# Mutating a minibinder against chorismate mutase

The target is chorismate mutase from an Actinomycetes bacterium.

Target sequence: MKSVRAFRGATQLATDTKTEMREAVIELLQEILSSNAITHDDLISILFTATPDLTSDFPAAGVRELGLVDLPLICAQEIDVKGSLPRTIRLLVHANSPLARSEITHKYLRGAAVLRPDLAKLSNDSSSKFESEPHN

Starting binder: EITVYLKTTDPRNWWIDSPAFKAIAEEAVAEYKRENGVSDDPDSPYYVRARVGMVYGDDGNLYHRATIELERR

A model of the two together, with the target as the first chain:
């Protein structure tokens, strides 16, 4: 039986560009959705927040280009607490899911992994670096 | 540099292929390191950079793409 569940994640941009924002958000969203076995038809809504230093584009822009135009998407500015992590995008996904809350996998990528060091994914070795950004 | 692709099985659910593509990209990076003699030494002048994303091909299909290149530290 599926119930409404919420899924969280965060990522960080190195540079405030449309290209990096699009790719970082797409990376984060696909990690959340694939790790929790969420299908398109299960999705209810996605809330994006961006810290005030990110002004290059809406975080939702790239998601719409990849076929999620029929999904309610809303972007908001993150609360600007002094000393908080800069250039950060956060997601809150609502979807129908059979998962219990304790089974949900939340995702913290790139520089946002410092928010949940207990959830850091396996890193690349020093001889390689995986990125989702074309550079500018 | 080299580029690897994986066509999405369902473009409405394009993320379902993400774990499979990650494995493909990791193997391609490992092969590229071997072919180019890239050292694990953090003082080495080079490392392999993989840029991962999504792209529509000329055929209209949606693909995972990784571009793999040698990068100077």
């Amino acid at each position: 039986m599926k119930s409404v569940r919420a899924f969280r994640g965060a990522t960080q941009l190195a540079t405030d560009t449309k290209t990096e924002m699009r790719e970082a958000v797409i990376e984060l969203l696909q990690e959340i959705l694939s790790s929790n076995a969420i299908t398109h038809d299960d999705l209810i809504s996605i809330l994006f927040t961006a810290t005030p230093d990110l002004t290059s584009d809406f975080p939702a822009a790239g998601v719409r280009e990849l076929g999620l135009v029929d999904l309610p998407l809303i972007c908001a500015q993150e609360i600007d607490v002094k000393g908080s992590l800069p250039r950060t995008i956060r997601l809150l996904v609502h979807a129908n899911s059979p998962l219990a809350r304790s089974e949900i996998t939340h995702k913290y990528l790139r520089g946002a992994a410092v928010l949940r060091p207990d959830l850091a994914k396996l890193s690349n070795d020093s001889s390689s670096k995986f990125e989702s950004e074309p550079h500018n | 540099e080299i580029t690897v692709y994986l066509k999405t099985t369902d473009p409405r659910n394009w993320w379902i292929d993400s774990p499979a593509f990650k494995a493909i990209a990791e193997e391609a990076v490992a092969e590229y390191k071997r072919e180019n003699g890239v050292s694990d030494d953090p003082d080495s002048p080079y490392y392999v950079r993989a840029r991962v994303g999504m792209v529509y091909g000329d055929d209209g299909n949606l693909y995972h793409r990784a571009t793999i290149e040698l990068e100077r530290r």

All structures and effects described here are computed, not measured.

## Serine in place of Asp43, valine in place of Met54

Q: The binder's loop residue Asp43 has no steady target contact, while Met54, on its second strand, rests against target Leu66. How does this mutant fare?

A: It ranks far lower, with no reliable pose. Either mutation could be responsible.

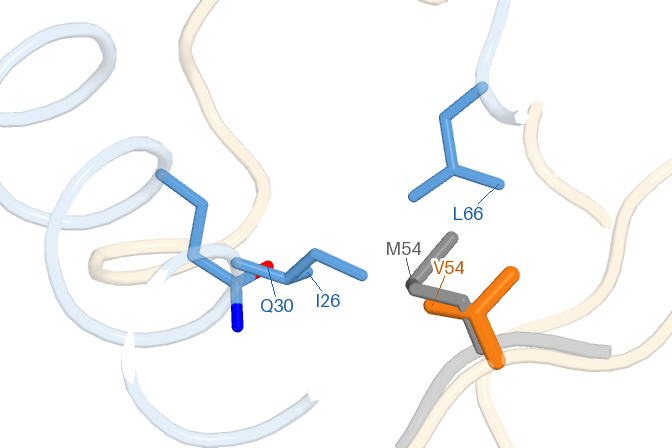
Valine (orange) in place of Met54 (gray), overlaid on the earlier pose near target Ile26, Gln30 and Leu66 (blue). These views use one predicted model apiece and draw its polar contacts as dashes; the discussion ignores those that don't recur across predictions.

## Threonine in place of Asn13, tyrosine in place of Met54

Q: Binder loop residue Asn13 touches target Thr39 and hydrogen-bonds to the His40 backbone; Met54 meets target Leu66. What follows when both change?

A: Predicted affinity decreases, and the binder's placement becomes uncertain. Threonine may not reproduce the hydrogen bond, or tyrosine may fit poorly.

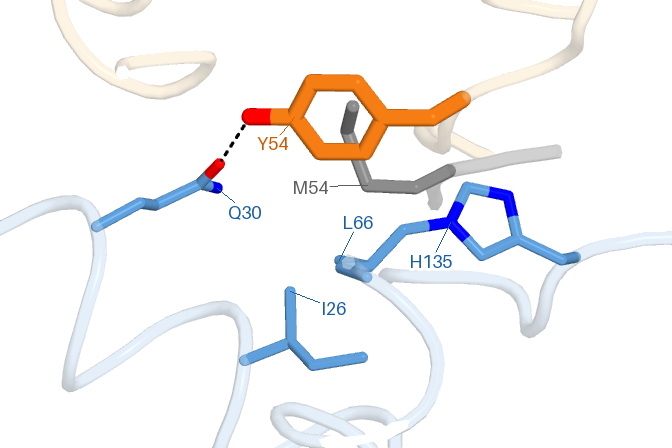
Tyrosine in place of Met54, near target Ile26, Gln30 and Leu66.

## Arginine in place of Tyr56, serine in place of Leu62

Q: Both binder strand residues graze target Leu66, and Tyr56 also brushes Glu65. What do polar replacements do?

A: The modelled interface deteriorates, leaving no dependable pose. Such faint contacts do little to explain it.

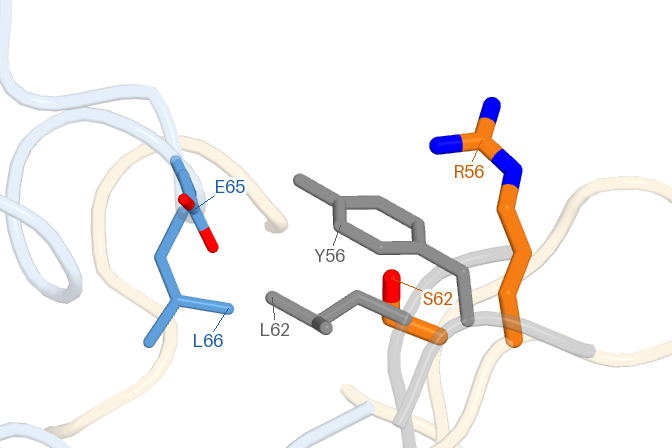
Arginine at 56 and serine at 62, beside target Glu65 and Leu66.

## Tyrosine in place of Arg12, histidine in place of Ser39

Q: In the binder's loops, Arg12 contacts target His40 and forms salt bridges with Asp41 and Asp70, while Ser39 skims target Ser127. How does the mutant rank?

A: Far lower, without a credible pose. Tyrosine cannot form those salt bridges, though their importance is not isolated here.

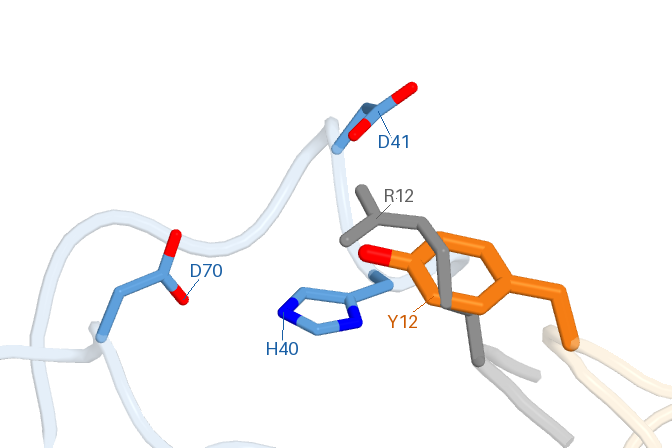
Tyrosine in place of Arg12, near target His40, Asp41 and Asp70.

## Tyrosine in place of Arg12, isoleucine in place of Trp14, tyrosine in place of Arg73

Q: Alongside Arg12, binder Trp14 lies against target Ile26, Gln30 and Leu66, and terminal Arg73 hydrogen-bonds to the target's Ser126 backbone. What if all three change?

A: A much weaker binder is expected, and its pose is unresolved. Isoleucine may be too small to cover tryptophan's largely hydrophobic patch.

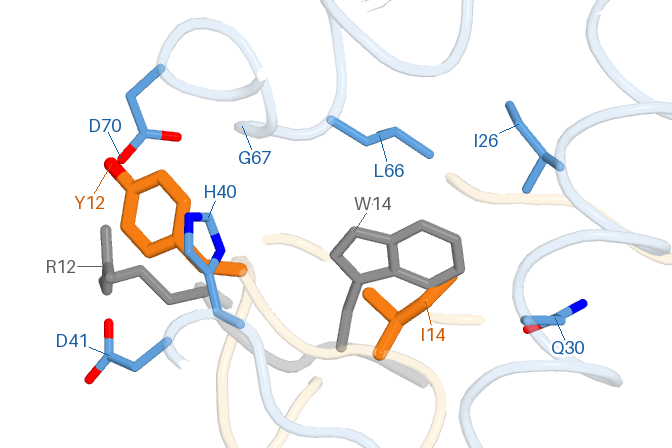
Tyrosine at 12 and isoleucine at 14, overlaid on the earlier pose near target Ile26, His40 and Leu66.

## Isoleucine in place of Arg49, phenylalanine in place of Leu62

Q: Binder strand residue Arg49 pairs with target Glu131 but sits near the like-charged Lys129; Leu62 hardly reaches target Leu66. What is the effect?

A: The mutations are expected to reduce affinity. No trustworthy pose emerges; losing the salt bridge may outweigh relieving the repulsion.

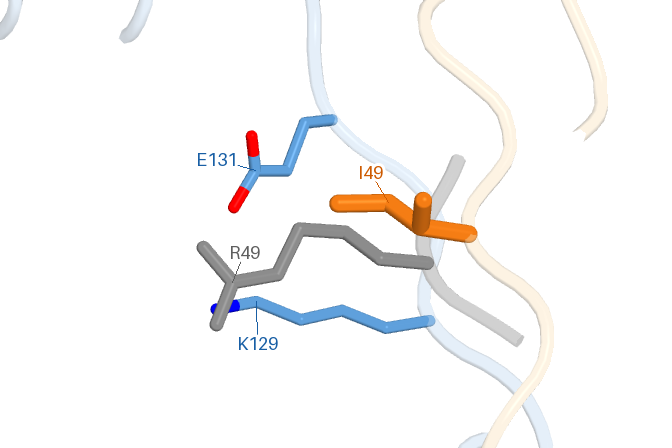
Isoleucine in place of Arg49, beside target Lys129 and Glu131.

## Leucine in place of Lys33, valine in place of Met54

Q: Lys33, on the binder's helix, contacts target Asp125, Ser127 and Ser128 through a salt bridge, a hydrogen bond and packing. Met54 touches target Leu66. How does this pair fare?

A: It ranks higher and becomes the working design. The pose shifts: Leu33 has no steady contact, Val54 meets target Ile26 and Leu66, and binder Arg51 pairs with target Glu23. Contacts with target Ser126 and Ser127 fall away. Compact valine may suit the hydrophobic patch, but it also appeared in the much lower-ranked first mutant, so context seems to matter.

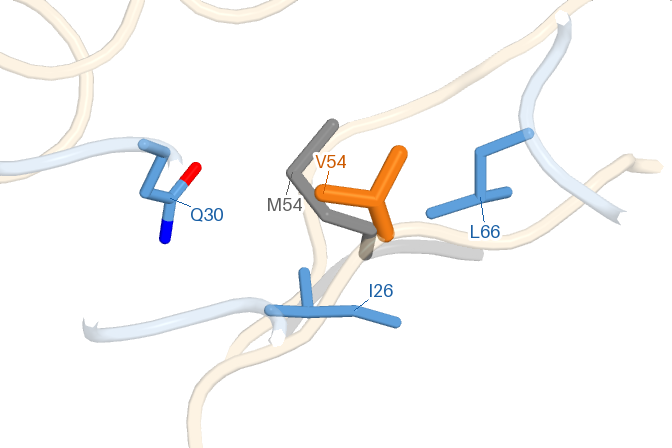
Valine in place of Met54, near target Ile26, Gln30 and Leu66.

## Aspartate in place of Arg12, histidine in place of Arg49

Q: Binder Arg12 now contacts target His40 and Asp41, and Arg49 leans on target Glu133. What happens without these arginines?

A: Predicted affinity decreases. Asp12 keeps only a backbone hydrogen bond to His40, and His49 has no lasting contact. A negative charge near target Asp41 is plausibly unfavorable.

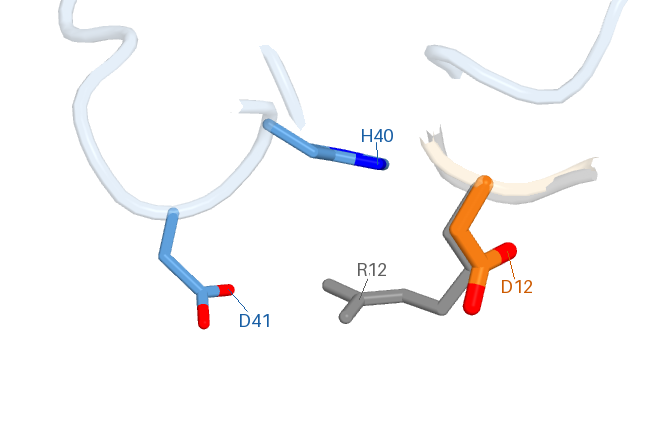
Aspartate in place of Arg12, beside target His40 and Asp41.

## Glutamine in place of Asn13, lysine in place of Tyr47, histidine in place of Arg73

Q: Binder Asn13 hydrogen-bonds to the target's His40 backbone, while Tyr47 and Arg73 now lack steady contacts. Where does this mutant rank?

A: Far below the working design, with no reliable placement. Glutamine's extra length may misplace the hydrogen-bonding amide.

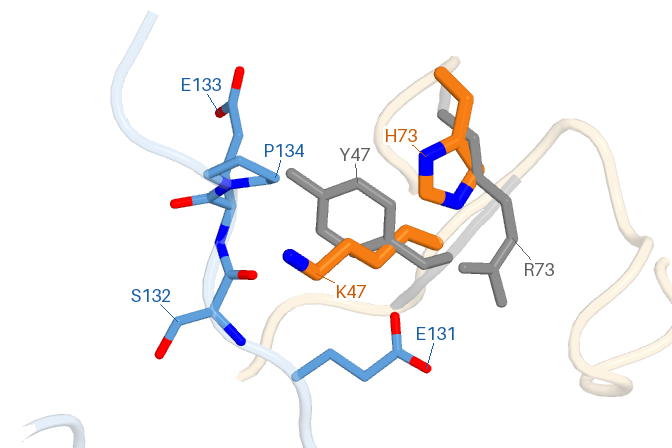
Lysine at 47 and histidine at 73, overlaid on the earlier pose near target Glu131 through Pro134.

## Tyrosine in place of Trp15, methionine in place of Val54

Q: Binder loop residue Trp15 nestles among target Gln30, Leu33, Thr39, His40, Leu43 and Leu68, hydrogen-bonding to the Ile38 backbone. Val54 meets target Ile26 and Leu66. What results?

A: The modelled interface deteriorates sharply, and the pose is uncertain. Methionine was compatible with the starting pose, so suspicion falls on tyrosine, which lacks tryptophan's breadth and ring NH.

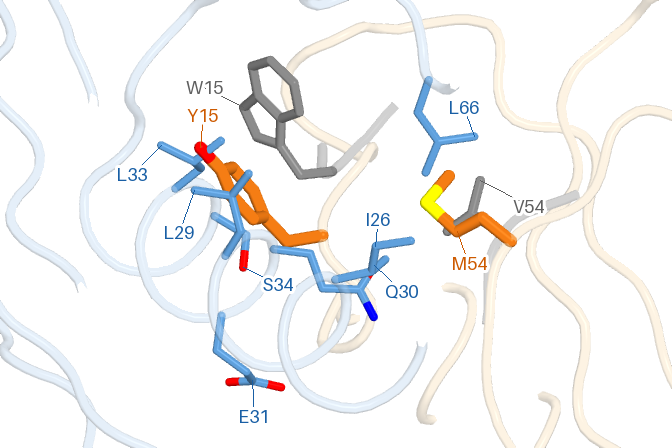
Tyrosine at 15 and methionine at 54, overlaid on the earlier pose near target Ile26, Leu33 and Leu66.

## Isoleucine in place of Thr8, tyrosine in place of Ser18

Q: Binder loop residue Thr8 has no steady contact, and helical Ser18 only brushes target Gln30 and Ser34. What do larger side chains do?

A: They are expected to enhance affinity, and this becomes the working design. Tyr18 lies against target Gln30 and Glu31, while Ile8 makes no steady contact. The ring probably helps by covering more of the target helix, though it is not tested alone.

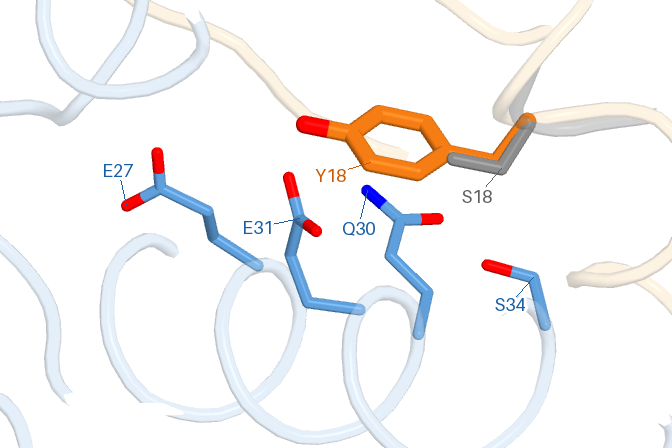
Tyrosine in place of Ser18, near target Gln30, Glu31 and Ser34.

## Methionine in place of Trp15, tryptophan in place of Tyr47

Q: Binder Trp15 fills its pocket around target Leu33 and Leu43, and strand residue Tyr47 now touches target His135. How does the mutant compare?

A: It is expected to be a much weaker binder and has no convincing pose. Methionine is hydrophobic but probably replaces neither the broad ring nor its hydrogen bond.

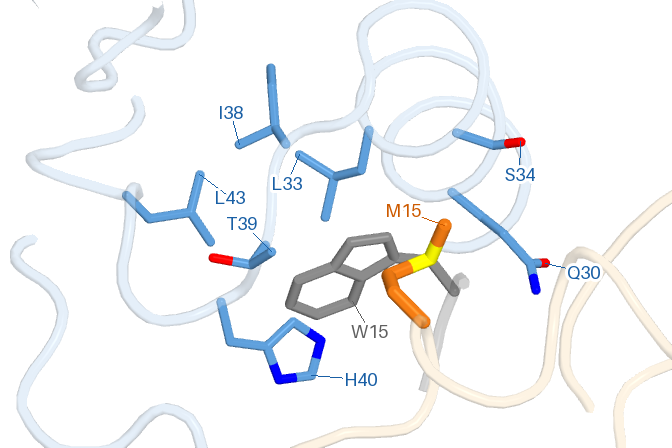
Methionine in place of Trp15, among target Leu33, Ile38, His40 and Leu43.

## Threonine in place of Arg12, valine in place of Trp14, valine in place of Glu26

Q: Binder Arg12 contacts target His40 and Asp41; Trp14 covers target Ile26, Leu29, Gln30 and Leu66; helical Glu26 touches target Phe130. What does shrinking all three do?

A: Predicted affinity decreases steeply, with no dependable pose. Losing Trp14's broad surface is a likely contributor.

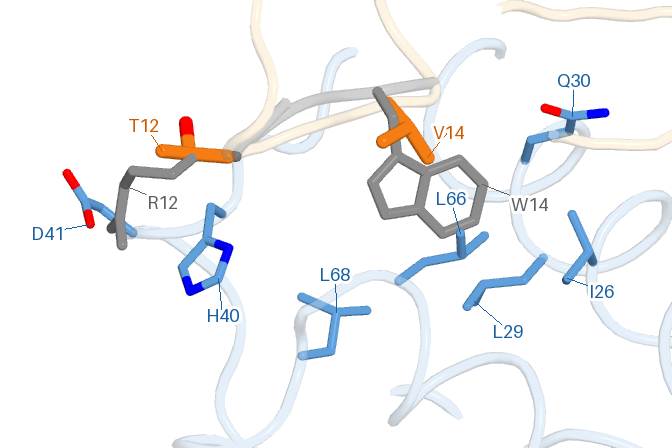
Threonine at 12 and valine at 14, overlaid on the earlier pose near target Ile26, His40 and Leu66.

## Glutamine in place of Asn13, proline in place of Ala50, methionine in place of Leu62

Q: Binder Asn13 contacts target Thr39 and His40, strand residue Ala50 touches target Phe130, and Leu62 grazes target Leu66. What is the outcome?

A: The mutant ranks far lower and cannot be placed reliably. Proline may distort the strand, and glutamine may again disturb the hydrogen bond.

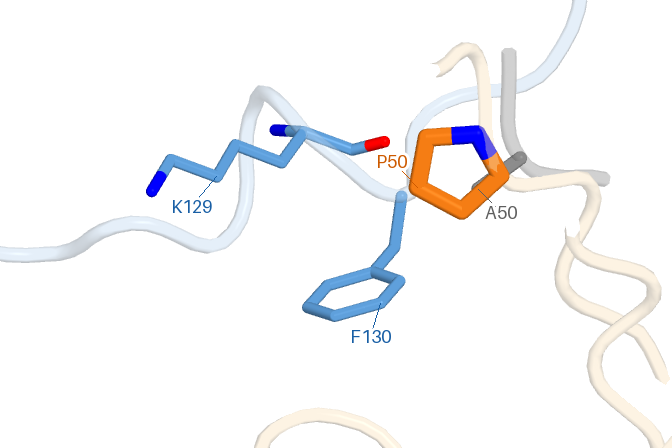
Proline in place of Ala50, overlaid on the earlier pose beside target Lys129 and Phe130.

## Valine in place of Arg12, arginine in place of Ala50, glutamine in place of His64

Q: Binder Arg12 engages target His40 and Asp41, Ala50 meets target Phe130, and third-strand His64 scarcely reaches target Gln30. How does this combination do?

A: The modelled interface improves, making this the working design. Val12 still touches His40, Arg50 lies along target Lys129 and Phe130, and Gln64 hydrogen-bonds to Gln30. These gains may offset the lost salt bridge, so position 12 apparently need not be charged. No single mutation can take the credit.

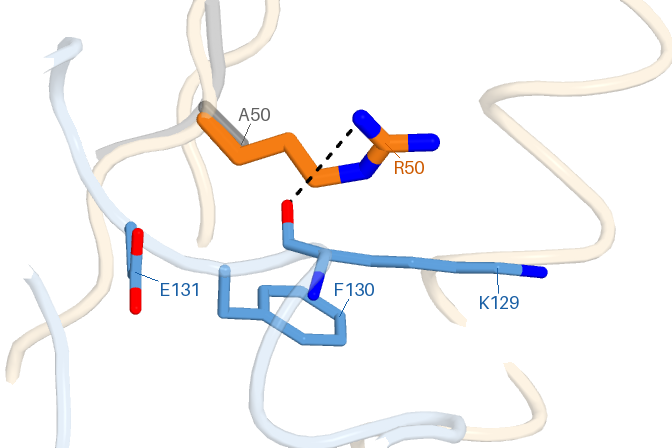
Arginine in place of Ala50, near target Lys129, Phe130 and Glu131.

## Methionine in place of Tyr18, isoleucine in place of Val52

Q: Binder Tyr18 rests on target Gln30 and Glu31, and strand residue Val52 on target Glu27 and Phe130. What do these swaps bring?

A: They are expected to reduce affinity greatly. Met18 trades Glu31 for Ser34, while Ile52 loses Glu27 but gains backbone hydrogen bonds to target Glu131 and Glu133. Binder Arg51 loses its salt bridge with target Glu23. Poorer contact with the target helix may outweigh the new bonds.

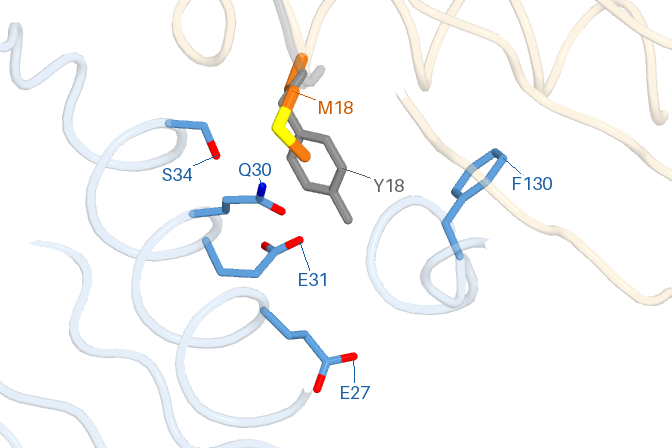
Methionine in place of Tyr18, near target Gln30, Glu31 and Ser34.

## What the predictions favor

The best design ranks far higher than the start and has a confidently modelled interface. It carries Ile8, Val12, Tyr18, Leu33, Arg50, Val54 and Gln64.

Final binder: EITVYLKITDPVNWWIDYPAFKAIAEEAVAEYLRENGVSDDPDSPYYVRRRVGVVYGDDGNLYQRATIELERR

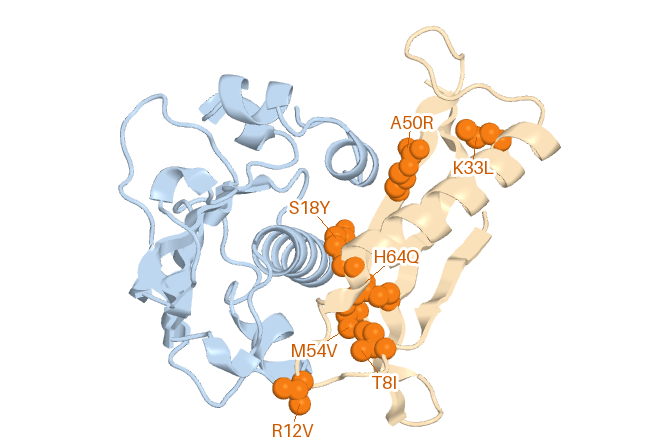
The final complex, with the target pale blue, the binder pale orange and mutated side chains as orange spheres.

The predictions favor two tryptophans in the binder's loop: Trp14 over target Ile26 and Leu66, and Trp15 between target Leu33 and Leu43, hydrogen-bonded to the Ile38 backbone. Beside them, binder Asn13 bonds to the target's His40 backbone. Every mutant replacing any of these three ranks lower, though always alongside other mutations.

Along the target helix, the favored binder offers an aromatic ring at 18, compact valines at 52 and 54, and a hydrogen-bonding glutamine at 64. Its positive charges at 22, 51 and 65 meet target Glu31 and Glu23. Binder Arg49 pairs with target Glu133, while Arg50 and the binder's helix lie against target Phe130.

The predictions argue against shrinking either tryptophan, placing an acid at 12 or putting proline at 50. Contacts with target Asp125 through Ser128 appear dispensable.